Designing a nanobody against a bacterial UDP-N-acetylglucosamine kinase

The site on this bacterial UDP-N-acetylglucosamine kinase posed a problem of mixed chemistry. Aromatic rings lay among acidic and basic side chains, across helices and loops, so a binder had to cover nonpolar surface while accommodating the charges beside it. All structures here were computer models, and every effect on binding was predicted from them rather than measured.

Target sequence: MYVVGGPSGSGKSILFPPDRFGVDFFYVDWRAAELHGSPQGIPPEVRRKAGQECESFIESHILDRKSFATETTLRTKVALSQATRARANGFQTTLIYVSTDDPDVNVSRVTARGLAGGHCAPEPEIRAIYAASLRNLPAAVRVFDRVECFDTTPHGTRPSQVATFAAGELSRVACARPTWINELLRCCDQTTPL

Starting nanobody sequence: EVQLVESGGGLVQPGGSLRLSCAASGFNLRVHFIAWFRQAPGKEREGVSGIVIFRGSTYYADSVKGRFTISSDNAKNTVYLQMNSLRPEDTAVYYCARKRLIGTRLFSTEGPDYWGKGTLVTVSS

Co-folded model of the target and the binder:
């Protein structure tokens, strides 16, 4: 089970596209756009239907023991519950988490995508998702077998892998870290073994 | 009815260029995965390139990266494959396909719900 996670506008699907894993995938926002016929103006009932289809996809792949990938903002703990179910059924679970160190970057990127005819959201919602996603990340580190963290704050370069957690423990960290990684480490490091 | 019509195939010399077109009718390209597949004589059909227009996302098989470019013209409901630096091993029938955006891996040959008839590309001296 692979999950690509992080706030809207962090570059999740562009930098970690679904073909990278070589597995079946379900990205709820992509399905919602397909059902609606547009990435913009998607009614709540269409998003709910896409979410229900995603849960059916996950359940069938767990039952059939087939590897799969999904995408989440991590605004809620739904992906943690999905990962917990998958682990209980013998899956290895990996979260690829992508964020910026500045929610203004996320606002700018989502706004530009909306002007280009892609998915858009109000600025307050973008900021709320950013904060909620980072707030839920420490819990995700405890739930997933592996968490790989990437920063996309600067300047159109390849994403920087800034940390890796295995079995809830830090296994790798970059020398130069974004602030959100230092905050994550503080939240996770209550009694870190040497 | 949903239709995909390929054009632009032909005979070219090694190092040459071709541009394939896939004209779609009966659906909106913007919200589907449109892909090019190819089948060389005696080989299985393989994924070449794909596009998700509303995401601005493009995908390439490793064998064609840097040589092939996929693009779209939404006003014409058409997808293009620009093929540069062509090699004899690129000789194949090229198919345009529509796939559901999700549910299967990107270049699964079982993923597409509609296929074009194909256009032949021959790369020969």
């Amino acid at each position: 089970m692979y999950v690509v996670g992080g706030p809207s506008g962090s570059g999740k699907s562009i930098l970690f596209p679904p073909d990278r894993f070589g597995v079946d995938f379900f990205y709820v926002d992509w399905r919602a756009a397909e059902l609606h016929g547009s990435p913009q103006g998607i009614p709540p009932e269409v998003r709910r239907k896409a979410g229900q289809e995603c849960e059916s996809f996950i359940e069938s792949h767990i039952l059939d023991r087939k590897s799969f990938a999904t995408e989440t903002t991590l605004r809620t703990k739904v992906a943690l519950s999905q990962a917990t179910r998958a682990r209980a059924n013998g899956f290895q679970t990996t979260l690829i988490y992508v964020s910026t160190d500045d929610p203004d970057v996320n606002v700018s990127r989502v706004t530009a995508r909306g002007l280009a005819g892609g998915h858009c959201a109000p600025e307050p919602e973008i900021r709320a998702i950013y904060a909620a996603s980072l707030r839920n990340l420490p819990a995700a580190v405890r739930v997933f077998d592996r968490v790989e963290c990437f920063d996309t704050t600067p300047h159109g370069t390849r994403p920087s892998q800034v940390a890796t957690f295995a079995a809830g423990e830090l296994s790798r960290v970059a020398c130069a870290r974004p602030t959100w990684i230092n905050e994550l480490l503080r939240c996770c490091d209550q009694t870190t073994p040497l | 009815e949903v239709q995909l019509v390929e054009s632009g195939g032909g005979l070219v010399q090694p190092g040459g260029s071709l541009r394939l077109s896939c004209a779609a009718s009966g659906f909106n390209l913007r919200v589907h995965f449109i892909a090019w597949f190819r089948q060389a004589p005696g080989k299985e059909r393989e994924g070449v390139s794909g596009i998700v227009i509303f995401r601005g996302s493009t995908y390439y098989a490793d064998s064609v990266k840097g040589r092939f470019t996929i693009s779209s013209d939404n006003a014409k409901n058409t997808v293009y494959l620009q093929m540069n630096s062509l090699r004899p091993e690129d000789t194949a029938v090229y198919y345009c396909a529509r796939k559901r955006l999700i549910g299967t891996r990107l270049f699964s040959t079982e993923g597409p719900d509609y296929w074009g008839k194909g256009t032949l590309v021959t790369v020969s001296s």

Residues are numbered sequentially along each chain, not by an antibody scheme. At the start, the binder's CDR1 touched the target around Ala33 and Glu34, CDR2 lay against target Trp30 and Pro17 to Asp19, and CDR3 followed the target loop from Gly22 to Tyr27. All mutations were in the binder.

1. The p.Arg55Tyr, p.Ile102Tyr variant was predicted to bind less tightly than the running best, then the starting design. In CDR2, Tyr55 escaped the arginine's proximity to target Arg113, hydrogen-bonded to target Trp30 and reached His119. In CDR3, Tyr102 gained a hydrogen bond to target Arg31 but gave up the isoleucine's contacts with Phe25 and Tyr27. Binder Leu101 also lost its backbone hydrogen bond to target Glu34. The new polar contacts apparently did not repay these losses.

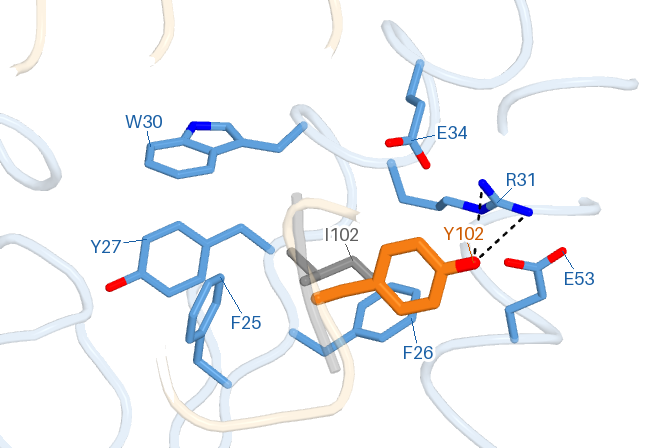
The p.Ile102Tyr site, with the old side chain in gray, the new one in orange and target residues, including Phe25, Phe26, Tyr27 and Arg31, in blue. These views use one predicted model apiece and draw its polar contacts as dashes; the text follows the consensus of the predictions, so the two can differ.

2. With p.Ile102Val and p.Thr104His, both in CDR3, the predicted affinity rose, and this variant became the running best. Val102 still rested against target Phe26, Tyr27 and Arg31, though it no longer reached Phe25 in this model. His104, like the threonine, only grazed target Asp24 and Phe25. Valine preserves isoleucine's nonpolar, beta-branched character, but the contacts did not explain the gain, and neither mutation could be credited alone.

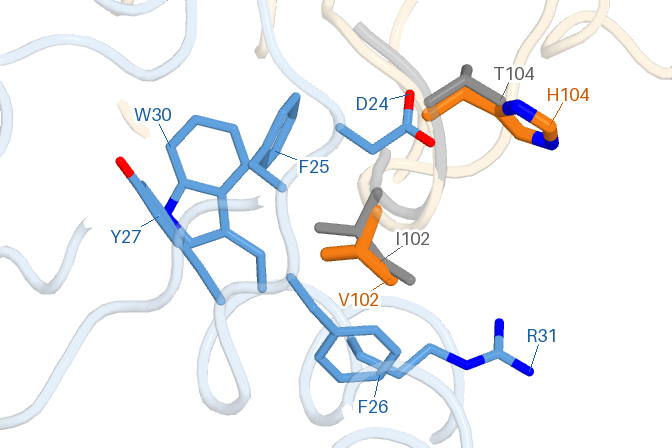
The p.Ile102Val and p.Thr104His sites, with target Asp24 to Tyr27 and Arg31.

3. When p.Arg55His, p.Tyr59Lys, p.Val102Glu and p.Gly103Phe were introduced, predicted binding was greatly weakened. The complex could not be modelled reliably, so the new contacts were unknown. In the running best, Arg55 had touched target Ser13 and Trp30, Tyr59 had met Pro18, and Gly103 had hydrogen-bonded to the backbone of Phe25. Placing a carboxylate where Val102 met aromatic rings was one plausible cost among several.

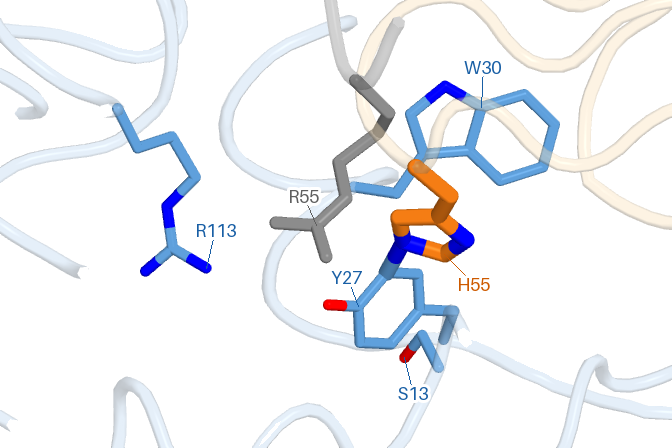
The p.Arg55His site, with target Ser13, Tyr27, Trp30 and Arg113.

4. When p.Arg100Pro alone was introduced into CDR3, predicted binding improved, and the mutation was carried forward. Arg100 had formed a salt bridge with target Glu53 but had also sat close to the like charge of target Arg31. Pro100 did neither and merely brushed target Glu34. Relief of repulsion may have outweighed the lost salt bridge, and proline may also have steadied the loop.

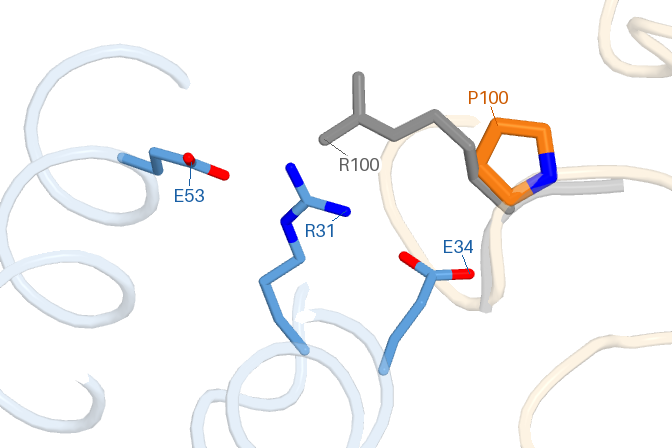
The p.Arg100Pro site, with target Arg31, Glu34 and Glu53.

5. The CDR1 mutation p.Arg30Lys roughly matched the running best in predicted binding and was not kept. Binder Arg30 had hydrogen-bonded to the backbone of target Gly117, which the lysine only skimmed. That bond seemed to contribute little, at least while the positive charge remained.

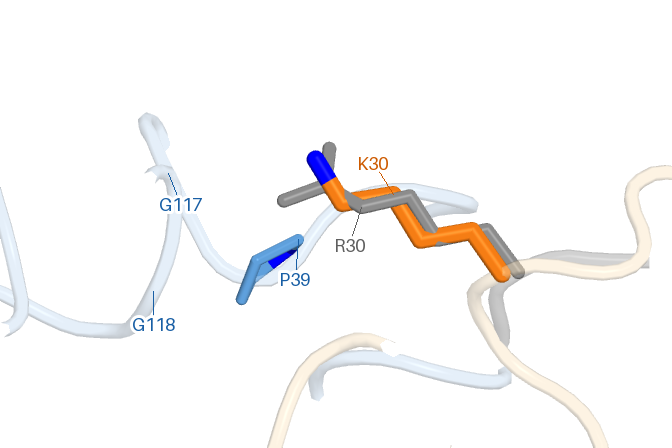
The p.Arg30Lys site, with target Pro39, Gly117 and Gly118.

6. Making p.Tyr59Phe and p.Gly103Ala would probably compromise binding, the models indicated. Phe59 kept target Pro18 and Asp19 but lost Pro17. Ala103 preserved the backbone hydrogen bond to target Phe25 and reached Phe57, while binder His32 gained a hydrogen bond to target Glu34. However, binder Val102 lost contact with target Tyr27. The added methyl may have shifted CDR3, although the missing tyrosine hydroxyl could also have mattered.

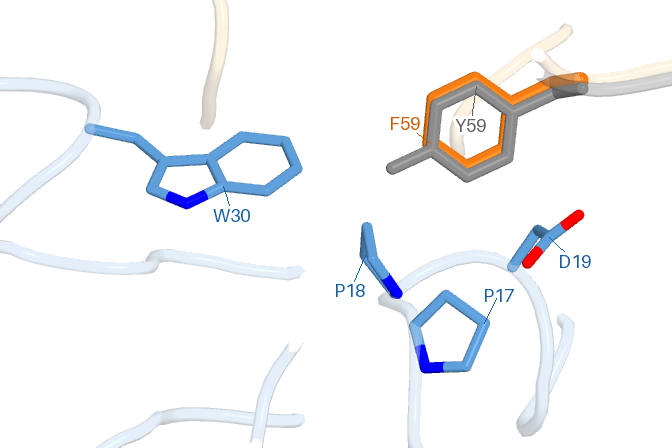
The p.Tyr59Phe site, with target Pro17, Pro18, Asp19 and Trp30.

7. The p.Pro100Leu, p.Val102Ser variant was predicted to bind far less tightly than the running best. Leu100 made only glancing contact with target Arg31 and Glu34. Ser102 retained target Phe26 but let go of Tyr27 and Arg31, and neighboring Leu101 no longer leaned on target Glu34. A small polar side chain probably covered this patch poorly, though removing the proline may have added to the cost.

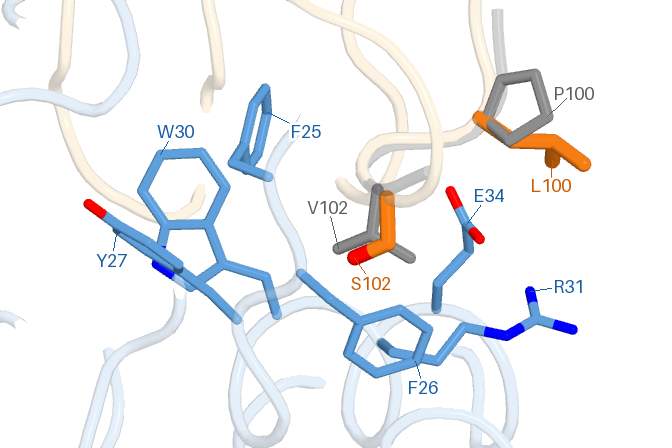
The p.Val102Ser and p.Pro100Leu sites, with target Phe26, Tyr27, Arg31 and Glu34.

8. With p.Asn28Thr in CDR1, the predicted affinity stayed about where it was, and the running best stood. Asn28 had scarcely reached target Gly37, and the threonine made no lasting contact, as expected for a position on the rim of the interface.

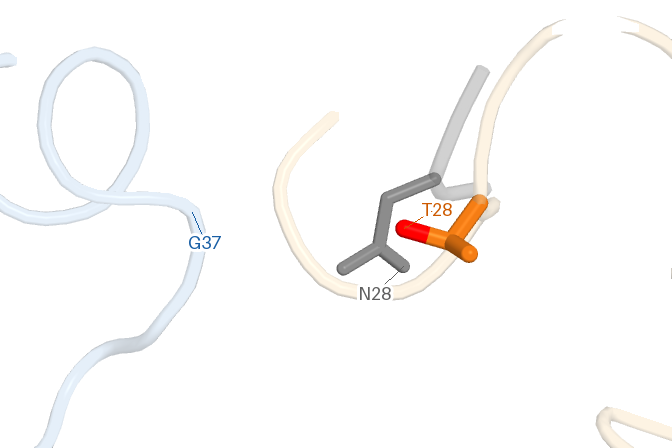
The p.Asn28Thr site, with target Gly37.

9. When p.Phe54Leu, p.Val102Leu, p.His104Leu and p.Arg105His were introduced, predicted binding was severely weakened, and no dependable model of the complex emerged. Phe54 had laid its ring against target Trp30, Ala33 and Pro39. Arg105 had run along target Gly22 and Val23, with a backbone hydrogen bond to Asp24. Altering both along with Val102 and the peripheral His104 may have disturbed CDR2 and CDR3 together, but no single cause could be identified.

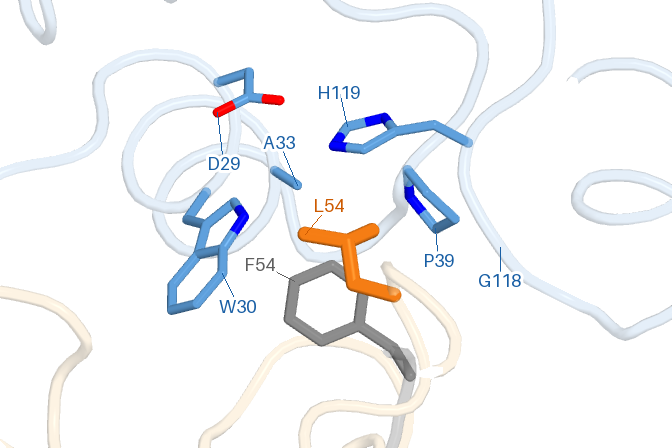
The p.Phe54Leu site, with target Trp30, Ala33 and Pro39.

10. When p.Asn28Ala, p.Val31Asp, p.Pro100Gly and p.Leu106Ile were introduced, predicted binding declined sharply. Binder Val31 had nestled against target Ala33, Glu34, Gly37 and Ser38, whereas the aspartate only grazed Glu34 and Gly37. Binder Arg30 lost its bond to target Gly117. Ala28 made no stable contact, Gly100 brushed Glu34 as proline had, and Ile106 added target Pro18 to Asp19 and Phe25. An acid beside Glu34 and a more flexible CDR3 were both plausible liabilities.

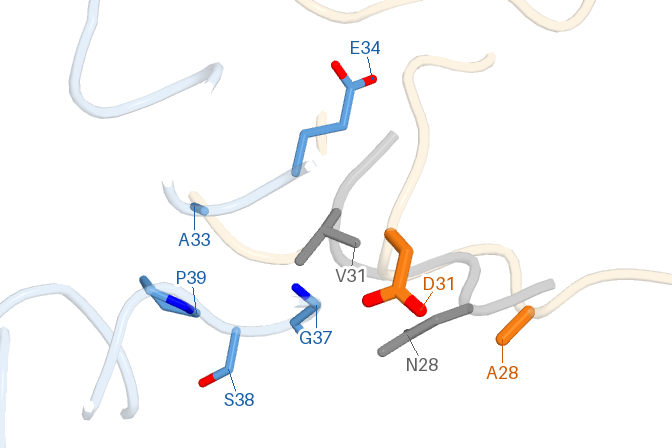
The p.Val31Asp and p.Asn28Ala sites, with target Ala33, Glu34, Gly37 and Ser38.

11. The pair p.Val102Ser and p.His104Gly fell far short of the running best in predicted binding. Ser102 hydrogen-bonded to the backbone of target Tyr27 but kept close packing only with Phe26. Gly104 bonded to the backbone of target Phe25. Binder Arg105 traded its backbone hydrogen bond to target Asp24 for a salt bridge with that residue and a bond to the Gly22 backbone. These polar gains apparently could not replace the valine's nonpolar fit.

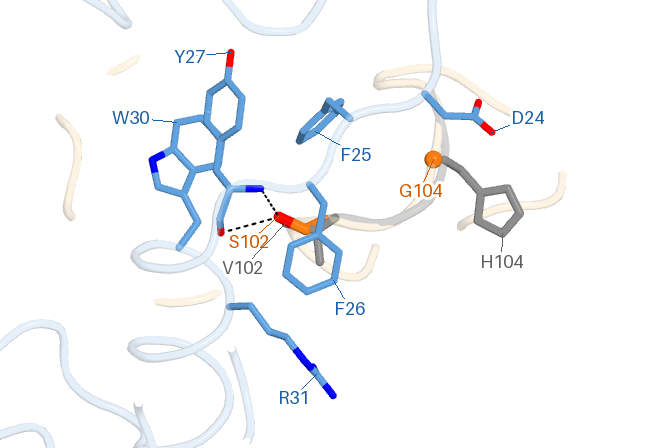
The p.Val102Ser and p.His104Gly sites, with target Asp24 to Tyr27 and Arg31.

12. Combining p.Asn28Thr, p.His32Ala, p.Phe33Tyr and p.Pro112Val would probably improve binding, and this variant became the running best. None of the new side chains, in CDR1 or at CDR3 position 112, held a contact with the target, and the faint touch of His32 on target Glu34 disappeared. Binder Arg105 now lay against target Asp24, though binder Glu110 came near that same negative charge. An indirect effect on loop shape was possible, but the contacts offered no clear explanation. Thr28 had been neutral alone, which pointed to the other mutations or the combination.

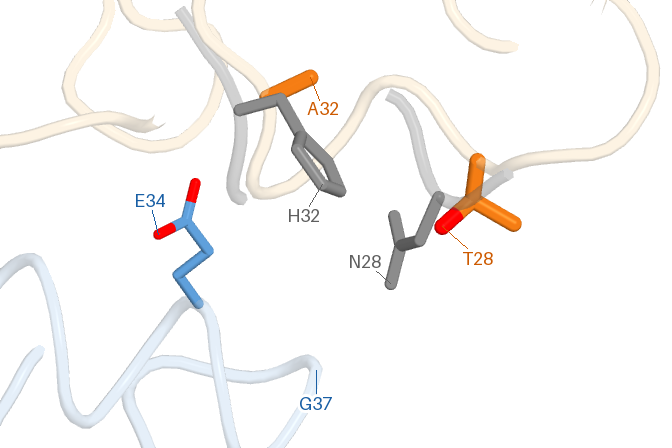
The p.Asn28Thr and p.His32Ala sites, with target Glu34 and Gly37.

13. The p.Val102Ser, p.His104Val variant was predicted to bind much less tightly than the running best. There, Val102 had spanned target Phe25, Phe26, Tyr27 and Arg31. Ser102 again held only Phe26 and a hydrogen bond to the Tyr27 backbone, while Val104 grazed the same residues as the histidine. Serine had now accompanied large losses with three different partner mutations, making it the likely cause, although it was never tested alone.

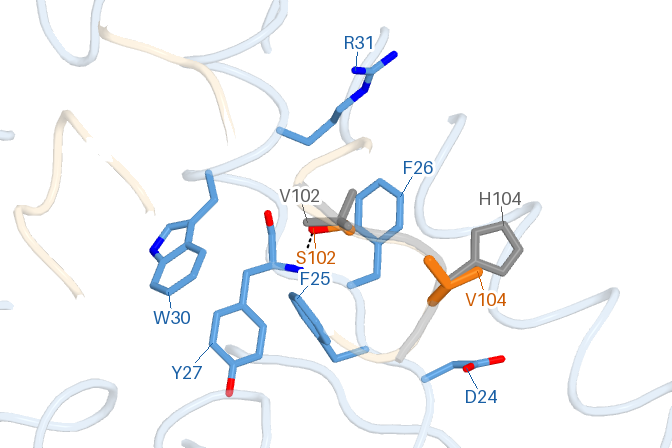
The p.Val102Ser and p.His104Val sites, with target Asp24 to Tyr27 and Arg31.

14. With p.Val31Pro and p.Tyr59Ser, the predicted affinity fell. Binder Pro31 kept target Ala33 and Gly37 but lost Glu34 and Ser38. Ser59 still touched target Asp19, as the tyrosine had. Binder Arg105 no longer lay against target Asp24, and binder Glu110 moved away from it. A poorer CDR1 fit was a reasonable explanation, though the loss of the tyrosine ring could not be excluded.

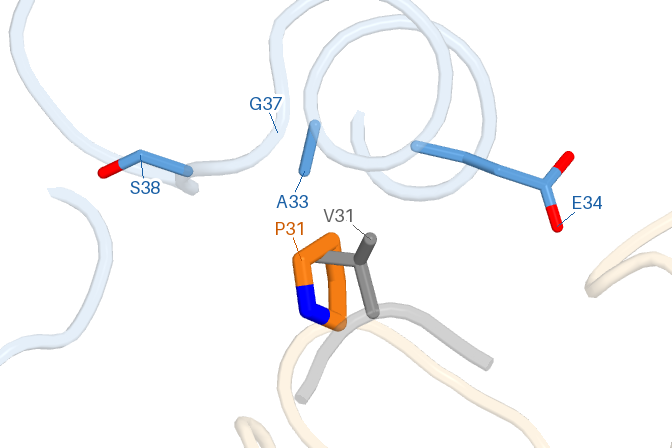
The p.Val31Pro site, with target Ala33, Glu34, Gly37 and Ser38.

15. When p.Arg30Asn, p.Arg55Lys, p.Tyr59Asp and p.Gly103Tyr were introduced, predicted binding was greatly weakened. Asn30 lost a light touch on target Gly117. Lys55 stayed on target Trp30 and gained a salt bridge with Asp29, but approached the positive Arg113. Asp59 set a negative charge against target Asp19. Tyr103 kept the backbone bond to target Phe25, touched Phe26 and hydrogen-bonded to Glu53, while binder Arg105 and Glu110 drew back from target Asp24. Charge repulsion or a displaced CDR3 may have outweighed the added contacts.

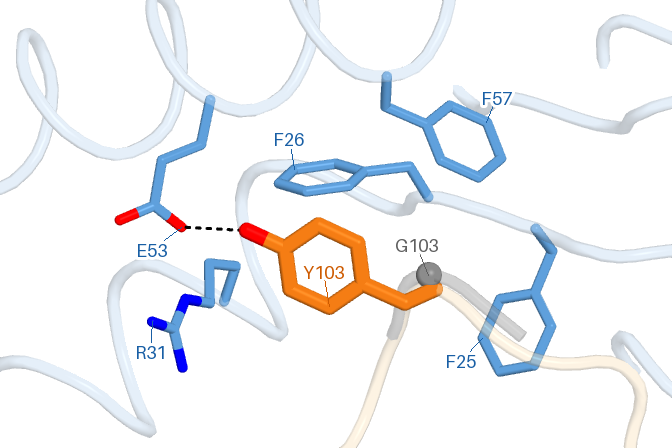
The p.Gly103Tyr site, with target Phe25, Phe26 and Glu53.

The best design overall was variant 12, carrying p.Asn28Thr, p.His32Ala, p.Phe33Tyr, p.Arg100Pro, p.Ile102Val, p.Thr104His and p.Pro112Val. It was predicted to bind far better than the starting nanobody, and its interface was modelled with confidence.

Final nanobody sequence: EVQLVESGGGLVQPGGSLRLSCAASGFTLRVAYIAWFRQAPGKEREGVSGIVIFRGSTYYADSVKGRFTISSDNAKNTVYLQMNSLRPEDTAVYYCARKPLVGHRLFSTEGVDYWGKGTLVTVSS

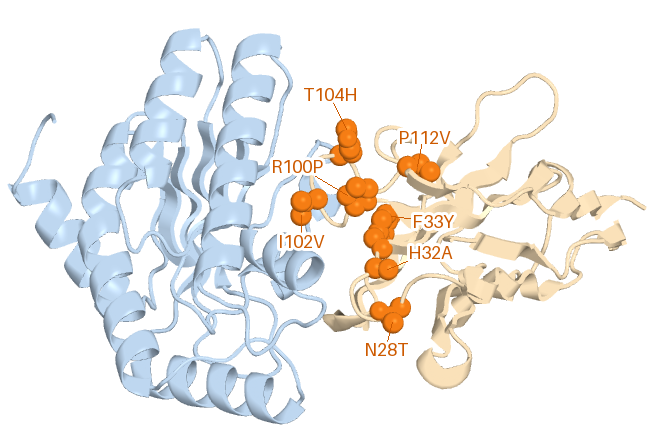
The whole final complex, with the target in pale blue, the binder in pale orange and the side chains that differ from the start as orange spheres.

The predictions favored a largely nonpolar interface secured by backbone hydrogen bonds. In CDR3, they favored a compact, beta-branched side chain at position 102 against target Phe25 to Tyr27 and Arg31, and proline over arginine at position 100. Around these, binder Leu101 covered target Trp30 and Glu34, Gly103 bonded to the Phe25 backbone, Arg105 followed Gly22 to Asp24, and Leu106 met Asp19 and Phe25. In CDR2, Val52, Phe54 and Arg55 gathered around target Trp30, with Tyr59 on Asp19. In CDR1, the small hydrophobic Val31 fitted target Ala33, Glu34, Gly37 and Ser38.

The predictions disfavored serine at binder position 102 and, less certainly, any side chain at 103 or an acid at 31 or 59, facing the target's own acids. Because most mutations were tested in groups, these preferences remained inferences. Overall, the models favored preserving close nonpolar contact over adding hydrogen bonds or salt bridges at its expense.